The starting design was a 74-residue minibinder modelled against UDP-glucose 4-epimerase from Nocardia farcinica. All structures and effects on binding described here came from calculation rather than experiment.

Target sequence: MTEDLPDSPPHPYAASKLAAEFAVQAQARAGALSATILRFMNIAGGDDRDPTRLIPRTIAAAQGRGTLEINGDGSAMRDYLHVSDAARAILASVEDPPPRGESVRYVVGSGCGTSIAEVVAAVERRTGRPVPVRHGPTAPEPPELVSDPTRIMAELGWRPACSDIDTIVSDSWRHARATTEP

Starting binder sequence: MKKPKNAIVVTNDDDSGFSFSDFFLKEIKELLKDLNDIYDDDDDVPIFFEDIGAEDGIIRLSKKQLKKLKEKLK

Predicted complex (target, then binder):
Amino acid sequence: MTEDLPDSPPHPYAASKLAAEFAVQAQARAGALSATILRFMNIAGGDDRDPTRLIPRTIAAAQGRGTLEINGDGSAMRDYLHVSDAARAILASVEDPPPRGESVRYVVGSGCGTSIAEVVAAVERRTGRPVPVRHGPTAPEPPELVSDPTRIMAELGWRPACSDIDTIVSDSWRHARATTEP
Amino acid sequence: MKKPKNAIVVTNDDDSGFSFSDFFLKEIKELLKDLNDIYDDDDDVPIFFEDIGAEDGIIRLSKKQLKKLKEKLK
């Protein structure tokens, strides 16, 4: 395994993740296994209750639990992938591994950009409730982070089936209103 | 017996600042729990979830579990 980490790694968590990928790739190069590395975009849908994530926060605001604070004008675009589509990518990788001694990496996402404003609109459509919004300063983050999943689609025959924003929000809303607090 | 040895590493995009989190691992494990089948160790495929410590983030899937999960997910 090669441990060529930067002299000043950006964050201990990030350095730890990179080392794990290198360890698996080194085992593959040594001929011990074949390896598929799947780097997922934003996983969404299901019973996600993380209060730091946009979709759960937007749903909570629609339920009367505060005001959604967003950075800038809400035009930043992100790629959301339904958890079921992510699971199908894992299954596809198990069924079609690279040759023994090799590793392959795929970026996995819907390939579609959805703005914060579009998430808000989808939640308002699905819930029938207003989402109170407060705009804060622009954050130092990319205005668009959208995958190009062409490689996994071409090589594994995988494609997103249920990752449009209305389907994701409908699934998340169903879970949010079905139960009380976690 | 000659078995293919493969591994799946599941990670998130660090550049986006999103946490892959316990949420995803929980949802995958729930999908697997619905597949109450007898396991066959020789055909298991390890799946490593980097968000969670290496040992706690390992799921092993039998071929029967994979087949049923595929049917469930269509």

The binder's first strand extended a target sheet, with A7, V9 and T11 making backbone hydrogen bonds along target S34 to F40. Its first helix laid F20, F23 and F24 against a largely hydrophobic patch that included target F40, I43, V83 and I90. Its second strand and second helix covered the target helix running from V83 to E95, while binder E50 reached target K17, A20 and E21.

## Design 1

Together, A7S, N12S and D14N left predicted affinity essentially unchanged, and the starting design remained the incumbent. Binder S7 kept the backbone bonds to target S34 and T36, which need no particular side chain. Binder S12 gave up hydrogen bonding to target K17, while binder D51 gained a salt bridge to that lysine, possibly in compensation.

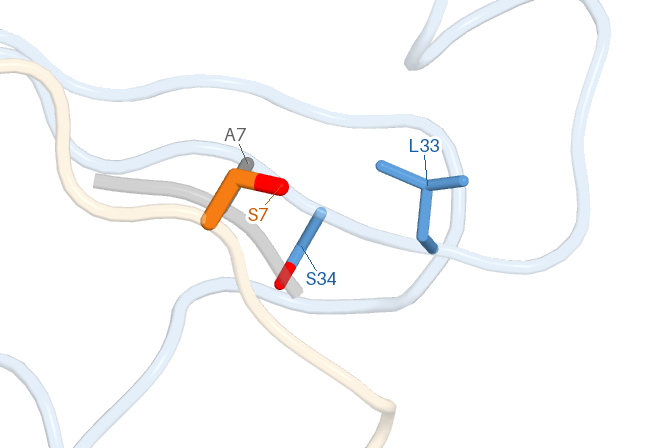
A7S beside target L33 and S34, with the old side chain gray, the new one orange and target residues blue. Dashes in these pictures mark polar contacts in a single prediction; the discussion ignores those that don't recur across predictions.

## Design 2

F49W was predicted to impair binding. The binder's phenylalanine had rested on target I90, and the variant could not be placed reliably. The larger indole may not have fitted against the target helix.

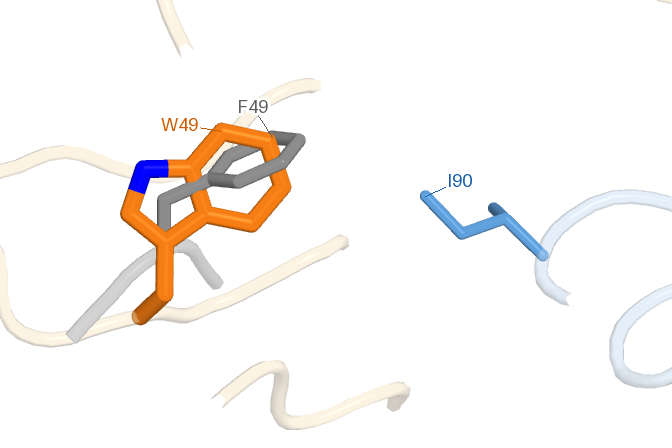
F49W next to target I90.

## Design 3

With V10W, predicted affinity decreased. Binder V10 had packed against target F40 and I90 from within the paired strand. No dependable model of the complex emerged, but tryptophan plausibly crowded a space suited to a small, branched residue.

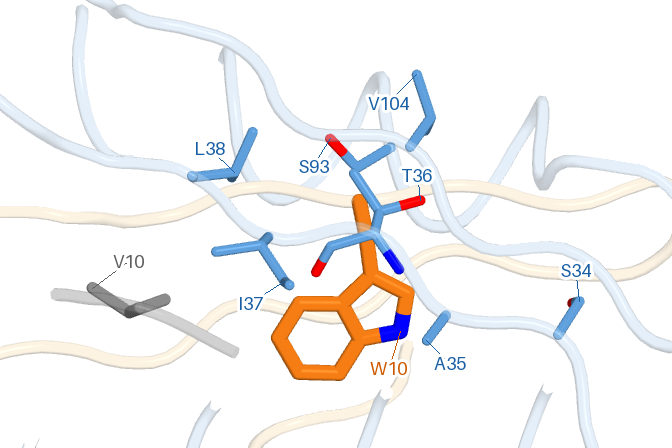
V10W laid onto the earlier pose, near target S34 to L38, S93 and V104.

## Design 4

N6E, D13P and G17E brought a large predicted gain, and this design became the incumbent. Binder P13 packed on target M1 and M41, whereas the aspartate had touched target R39 and bonded to the F40 backbone. Binder E6 kept only the contact with target P97, and binder E17 found no lasting partner. Binder F20 also gained target N42 and R53. Proline may have stiffened the loop favorably, but no edit could be credited individually.

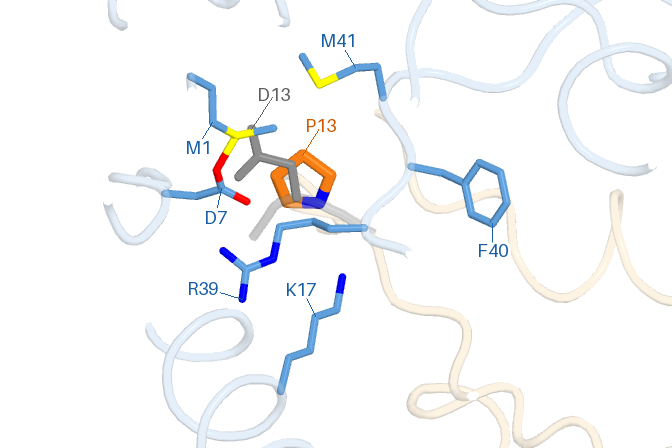
D13P among target M1, K17, R39, F40 and M41.

## Design 5

Combining P4L, K5F and A7L lowered predicted affinity sharply. Binder K5 and A7 had paired with the target backbone at S34 and T36, whereas P4 had no regular contact. Added bulk may have disturbed this pairing, although the variant's position was too uncertain to tell.

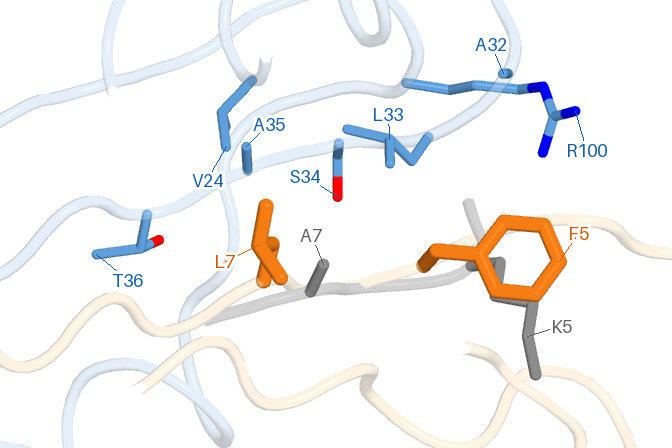
A7L and K5F near target V24 and A32 to T36.

## Design 6

F24W was predicted to be very damaging. Binder F24 had nestled among target F40, I43, V83, A86, A87 and I90. The variant had no trustworthy pose, consistent with a hydrophobic pocket that phenylalanine already filled.

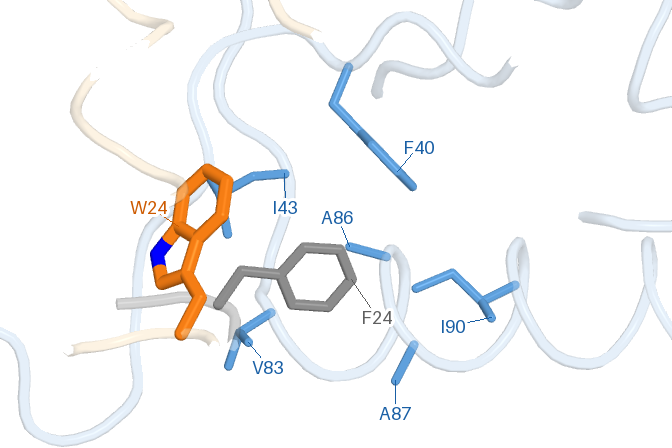
F24W amid target F40, I43, V83, A86, A87 and I90.

## Design 7

A large predicted loss followed K5T, F20L and F23R. Binder F20 had covered target M41 to I43 and R53, and binder F23 had lain across target I43, V83 and the loop around D47. Removing both rings probably cost important packing, but the complex could not be modelled with confidence, and K5T may have contributed.

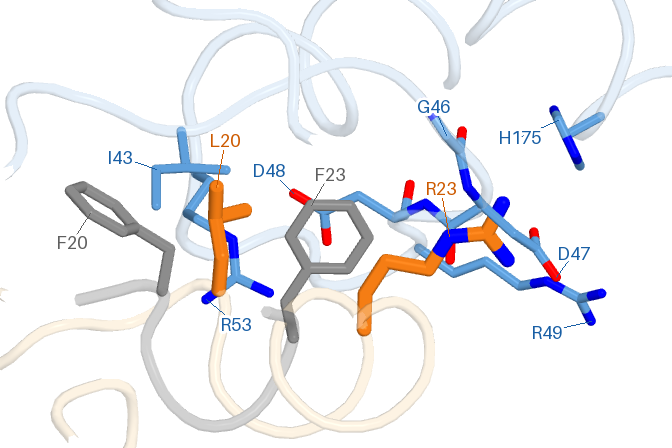
F23R and F20L laid onto the earlier pose, near target I43, G46 to R49 and R53.

## Design 8

N12S, made alone, increased predicted affinity and was carried into the new incumbent. Binder N12 had formed a backbone hydrogen bond to target K17, whereas serine only grazed target K17, R39 and F40. Elsewhere, binder F20 gained packing on target F40, and binder I28 on target A87. The smaller side chain may have let the interface settle. Since the same edit brought no net change in design 1, its benefit apparently depended on the surrounding sequence.

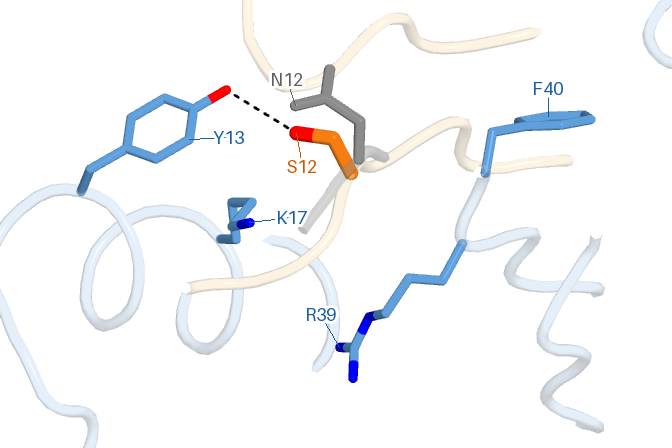
N12S near target Y13, K17, R39 and F40.

## Design 9

Predicted affinity was much lower with D22N. Binder D22 had lain near the like-charged target D50, so neutralizing it might have seemed helpful. However, asparagine made no stable contact, and the binder's preceding loop lost its packing on target A14, L145 and T52. The aspartate may have helped organize that loop.

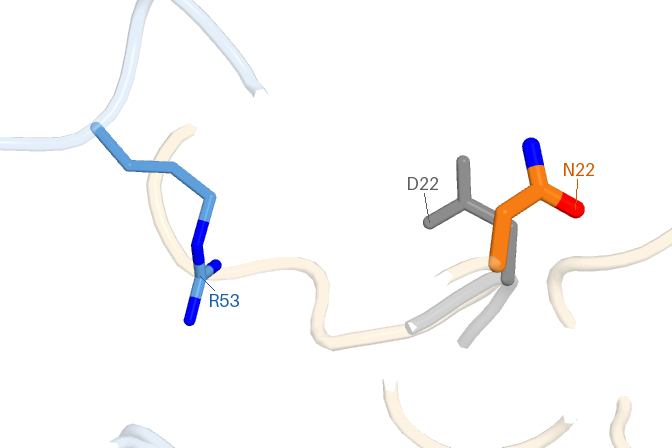
D22N beside target R53.

## Design 10

L31F was predicted to impair binding severely. The new ring packed on target A87, which the binder's leucine had only brushed, but binder D14 and D15 lost contact with target A14 and L145. Extra bulk here may have shifted the binder at the expense of distant contacts.

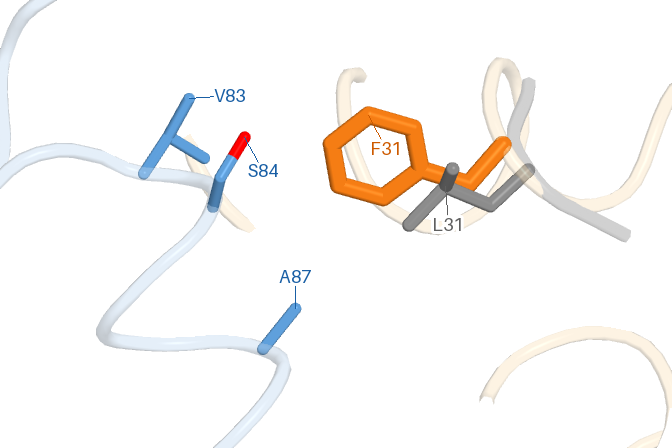
L31F facing target V83, S84 and A87.

## Design 11

V45M, E50Q and L61Q together produced a large predicted loss. Binder V45 had packed on target V94, binder L61 had lightly touched target L91 and V94, and binder E50 had hydrogen-bonded to the target E21 backbone. Without a credible pose for the variant, the loss could not be traced to any one edit.

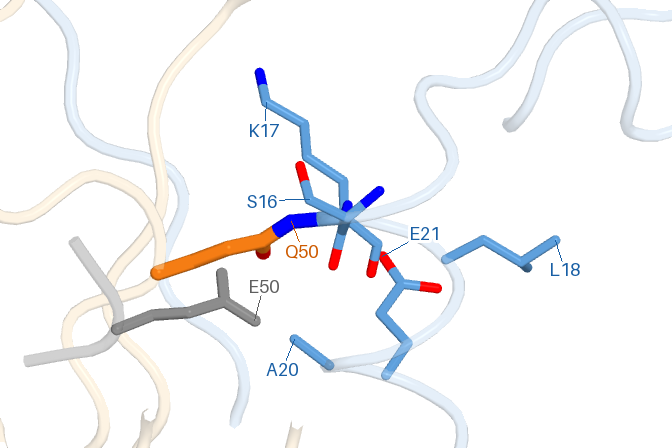
E50Q near target S16, K17, L18, A20 and E21.

## Design 12

Predicted affinity was lower after E6Q, V9L and S16A. Binder Q6 added hydrogen bonds to the backbone of target S93 and V94, and binder L9 reached target A20 and E21 while keeping its strand pairing. Binder A16 only skimmed target K17. Binder E50, however, lost its bond to target E21, perhaps because leucine intruded on the same surface.

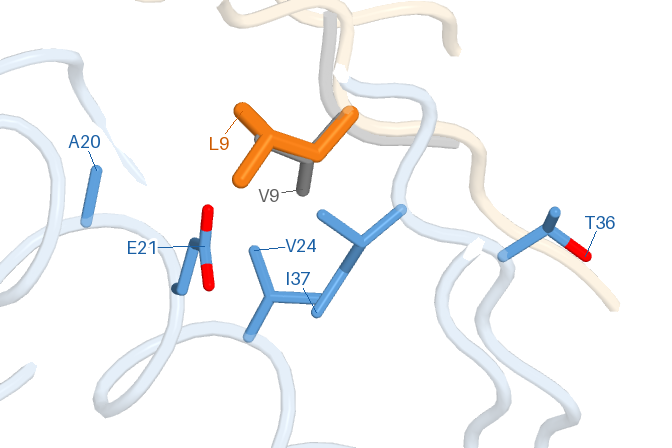
V9L among target A20, E21, V24, T36 and I37.

## Design 13

V45I led to a predicted loss. Isoleucine packed on target V94 just as valine had, while binder D14, D15 and I28 lost their contacts with target A14, L145 and A87. Nothing at the edited site explained the result, though the fit may have left little room for a larger residue.

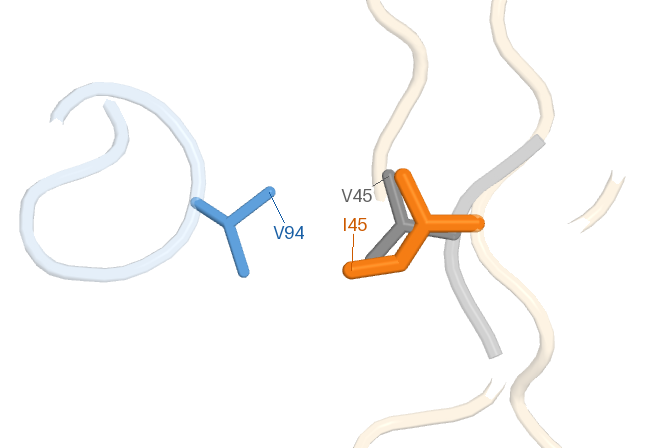
V45I against target V94.

## Design 14

With I52D, predicted affinity decreased steeply. Neither side chain consistently touched the target, yet binder F18 lost target T52, and binder F20 lost target M41 and N42. The effect was presumably indirect, with a charge disrupting hydrophobic packing within the binder.

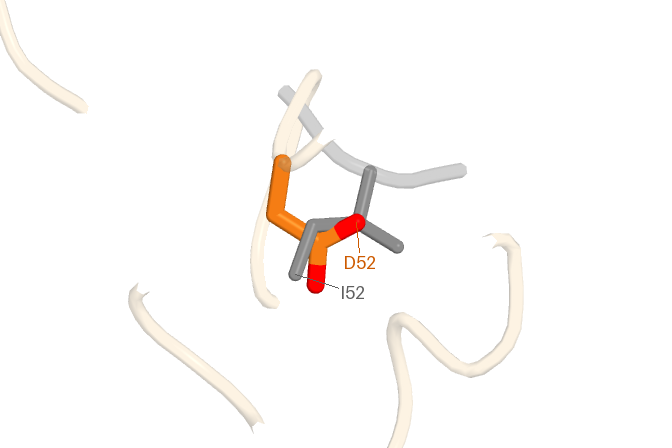
I52D, with no target residue close enough to be drawn.

## Design 15

The combination of V9L, K26L and K29R was predicted to be highly damaging. Binder L9 again reached target A20 and E21, and binder E50 lost its packing on A20, although it gained a salt bridge to target K17. K26L removed a hydrogen bond to the target D47 backbone, and binder position 29 stayed out of contact. Crowding by L9 would fit design 12 as well, but V9L was never tried alone.

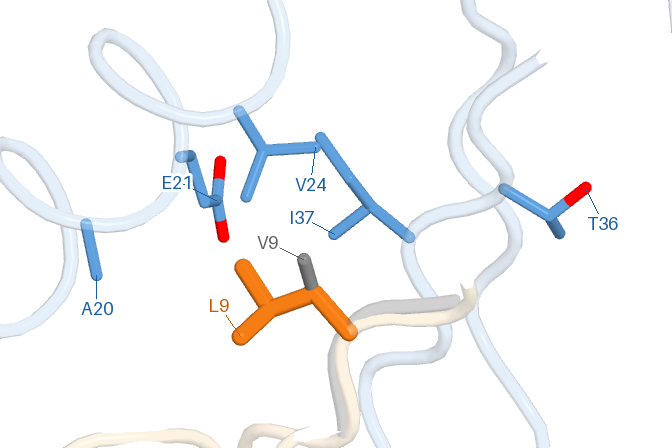
V9L beside target A20, E21, V24, T36 and I37.

## Design 16

E50I gave a large predicted loss. The binder's glutamate had packed along target K17 and A20 and bonded to the target E21 backbone. Isoleucine has no polar group to make that bond, and no convincing bound arrangement was found.

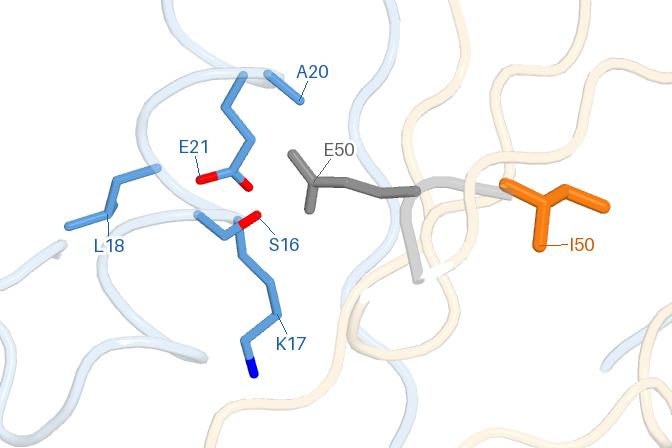
E50I laid onto the earlier pose, near target S16 to L18, A20 and E21.

## Design 17

P13Q, D22T and L66I were together predicted to impair binding greatly. In the incumbent, binder P13 packed on target M1 and R39, and binder L66 on target L91 and V94. The variant's placement was unresolved. Losing binder D22 had already been costly in design 9, but the other edits could also have mattered.

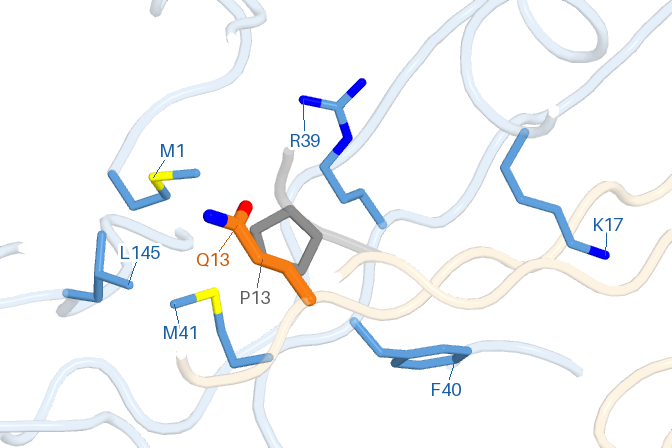
P13Q near target M1, K17, R39 to M41 and L145.

## Design 18

E50L lowered predicted affinity substantially. Leucine kept the packing on target A20 but lost the contact with target K17 and the bond to target E21. Taken with designs 11 and 16, this suggested that the site needed glutamate's carboxylate, perhaps for its charge near target K17 as well as for hydrogen bonding.

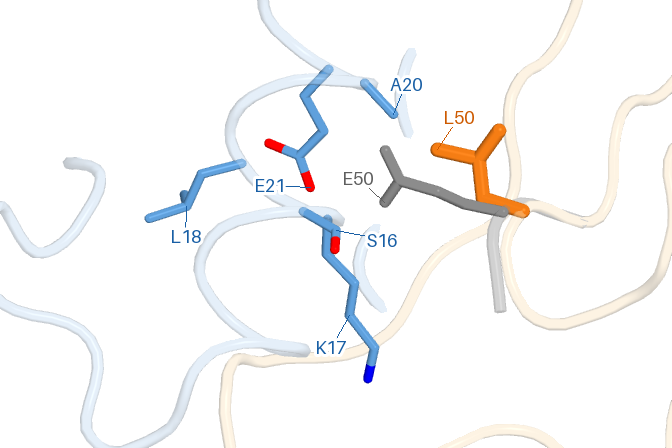
E50L near target S16, K17, L18, A20 and E21.

## The final design and its interface

The best design overall was design 8, which carried N6E, N12S, D13P and G17E. Its interface was modelled with confidence, and its predicted affinity was far higher than that of the start.

Final binder sequence: MKKPKEAIVVTSPDDSEFSFSDFFLKEIKELLKDLNDIYDDDDDVPIFFEDIGAEDGIIRLSKKQLKKLKEKLK

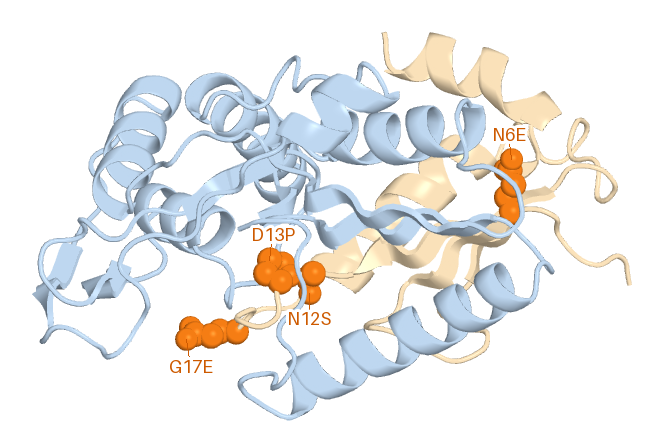
The final complex, with the target pale blue, the binder pale orange and the side chains that differ from the start as orange spheres.

The predictions favored a binder that paired a strand with target S34 to F40, using compact side chains at binder positions 7, 9 and 10. They favored phenylalanines at binder 20, 23 and 24 over the patch around target F40, I43 and V83, with the support for F20 and F23 coming from a combined edit. Binder V45, I47, F49 and the leucines of the second helix supplied hydrophobic cover for target A87 to V94. In the loop after the first strand, serine suited binder position 12 once P13, E6 and E17 were present.

The predictions also favored keeping acidic residues at binder 22 and 50, and hydrophobic I52 even though it lay away from the target. They disfavored tryptophan at binder 10, 24 or 49, and extra bulk at 31 or 45. New local contacts were a poor guide, since they repeatedly came with losses elsewhere in the interface.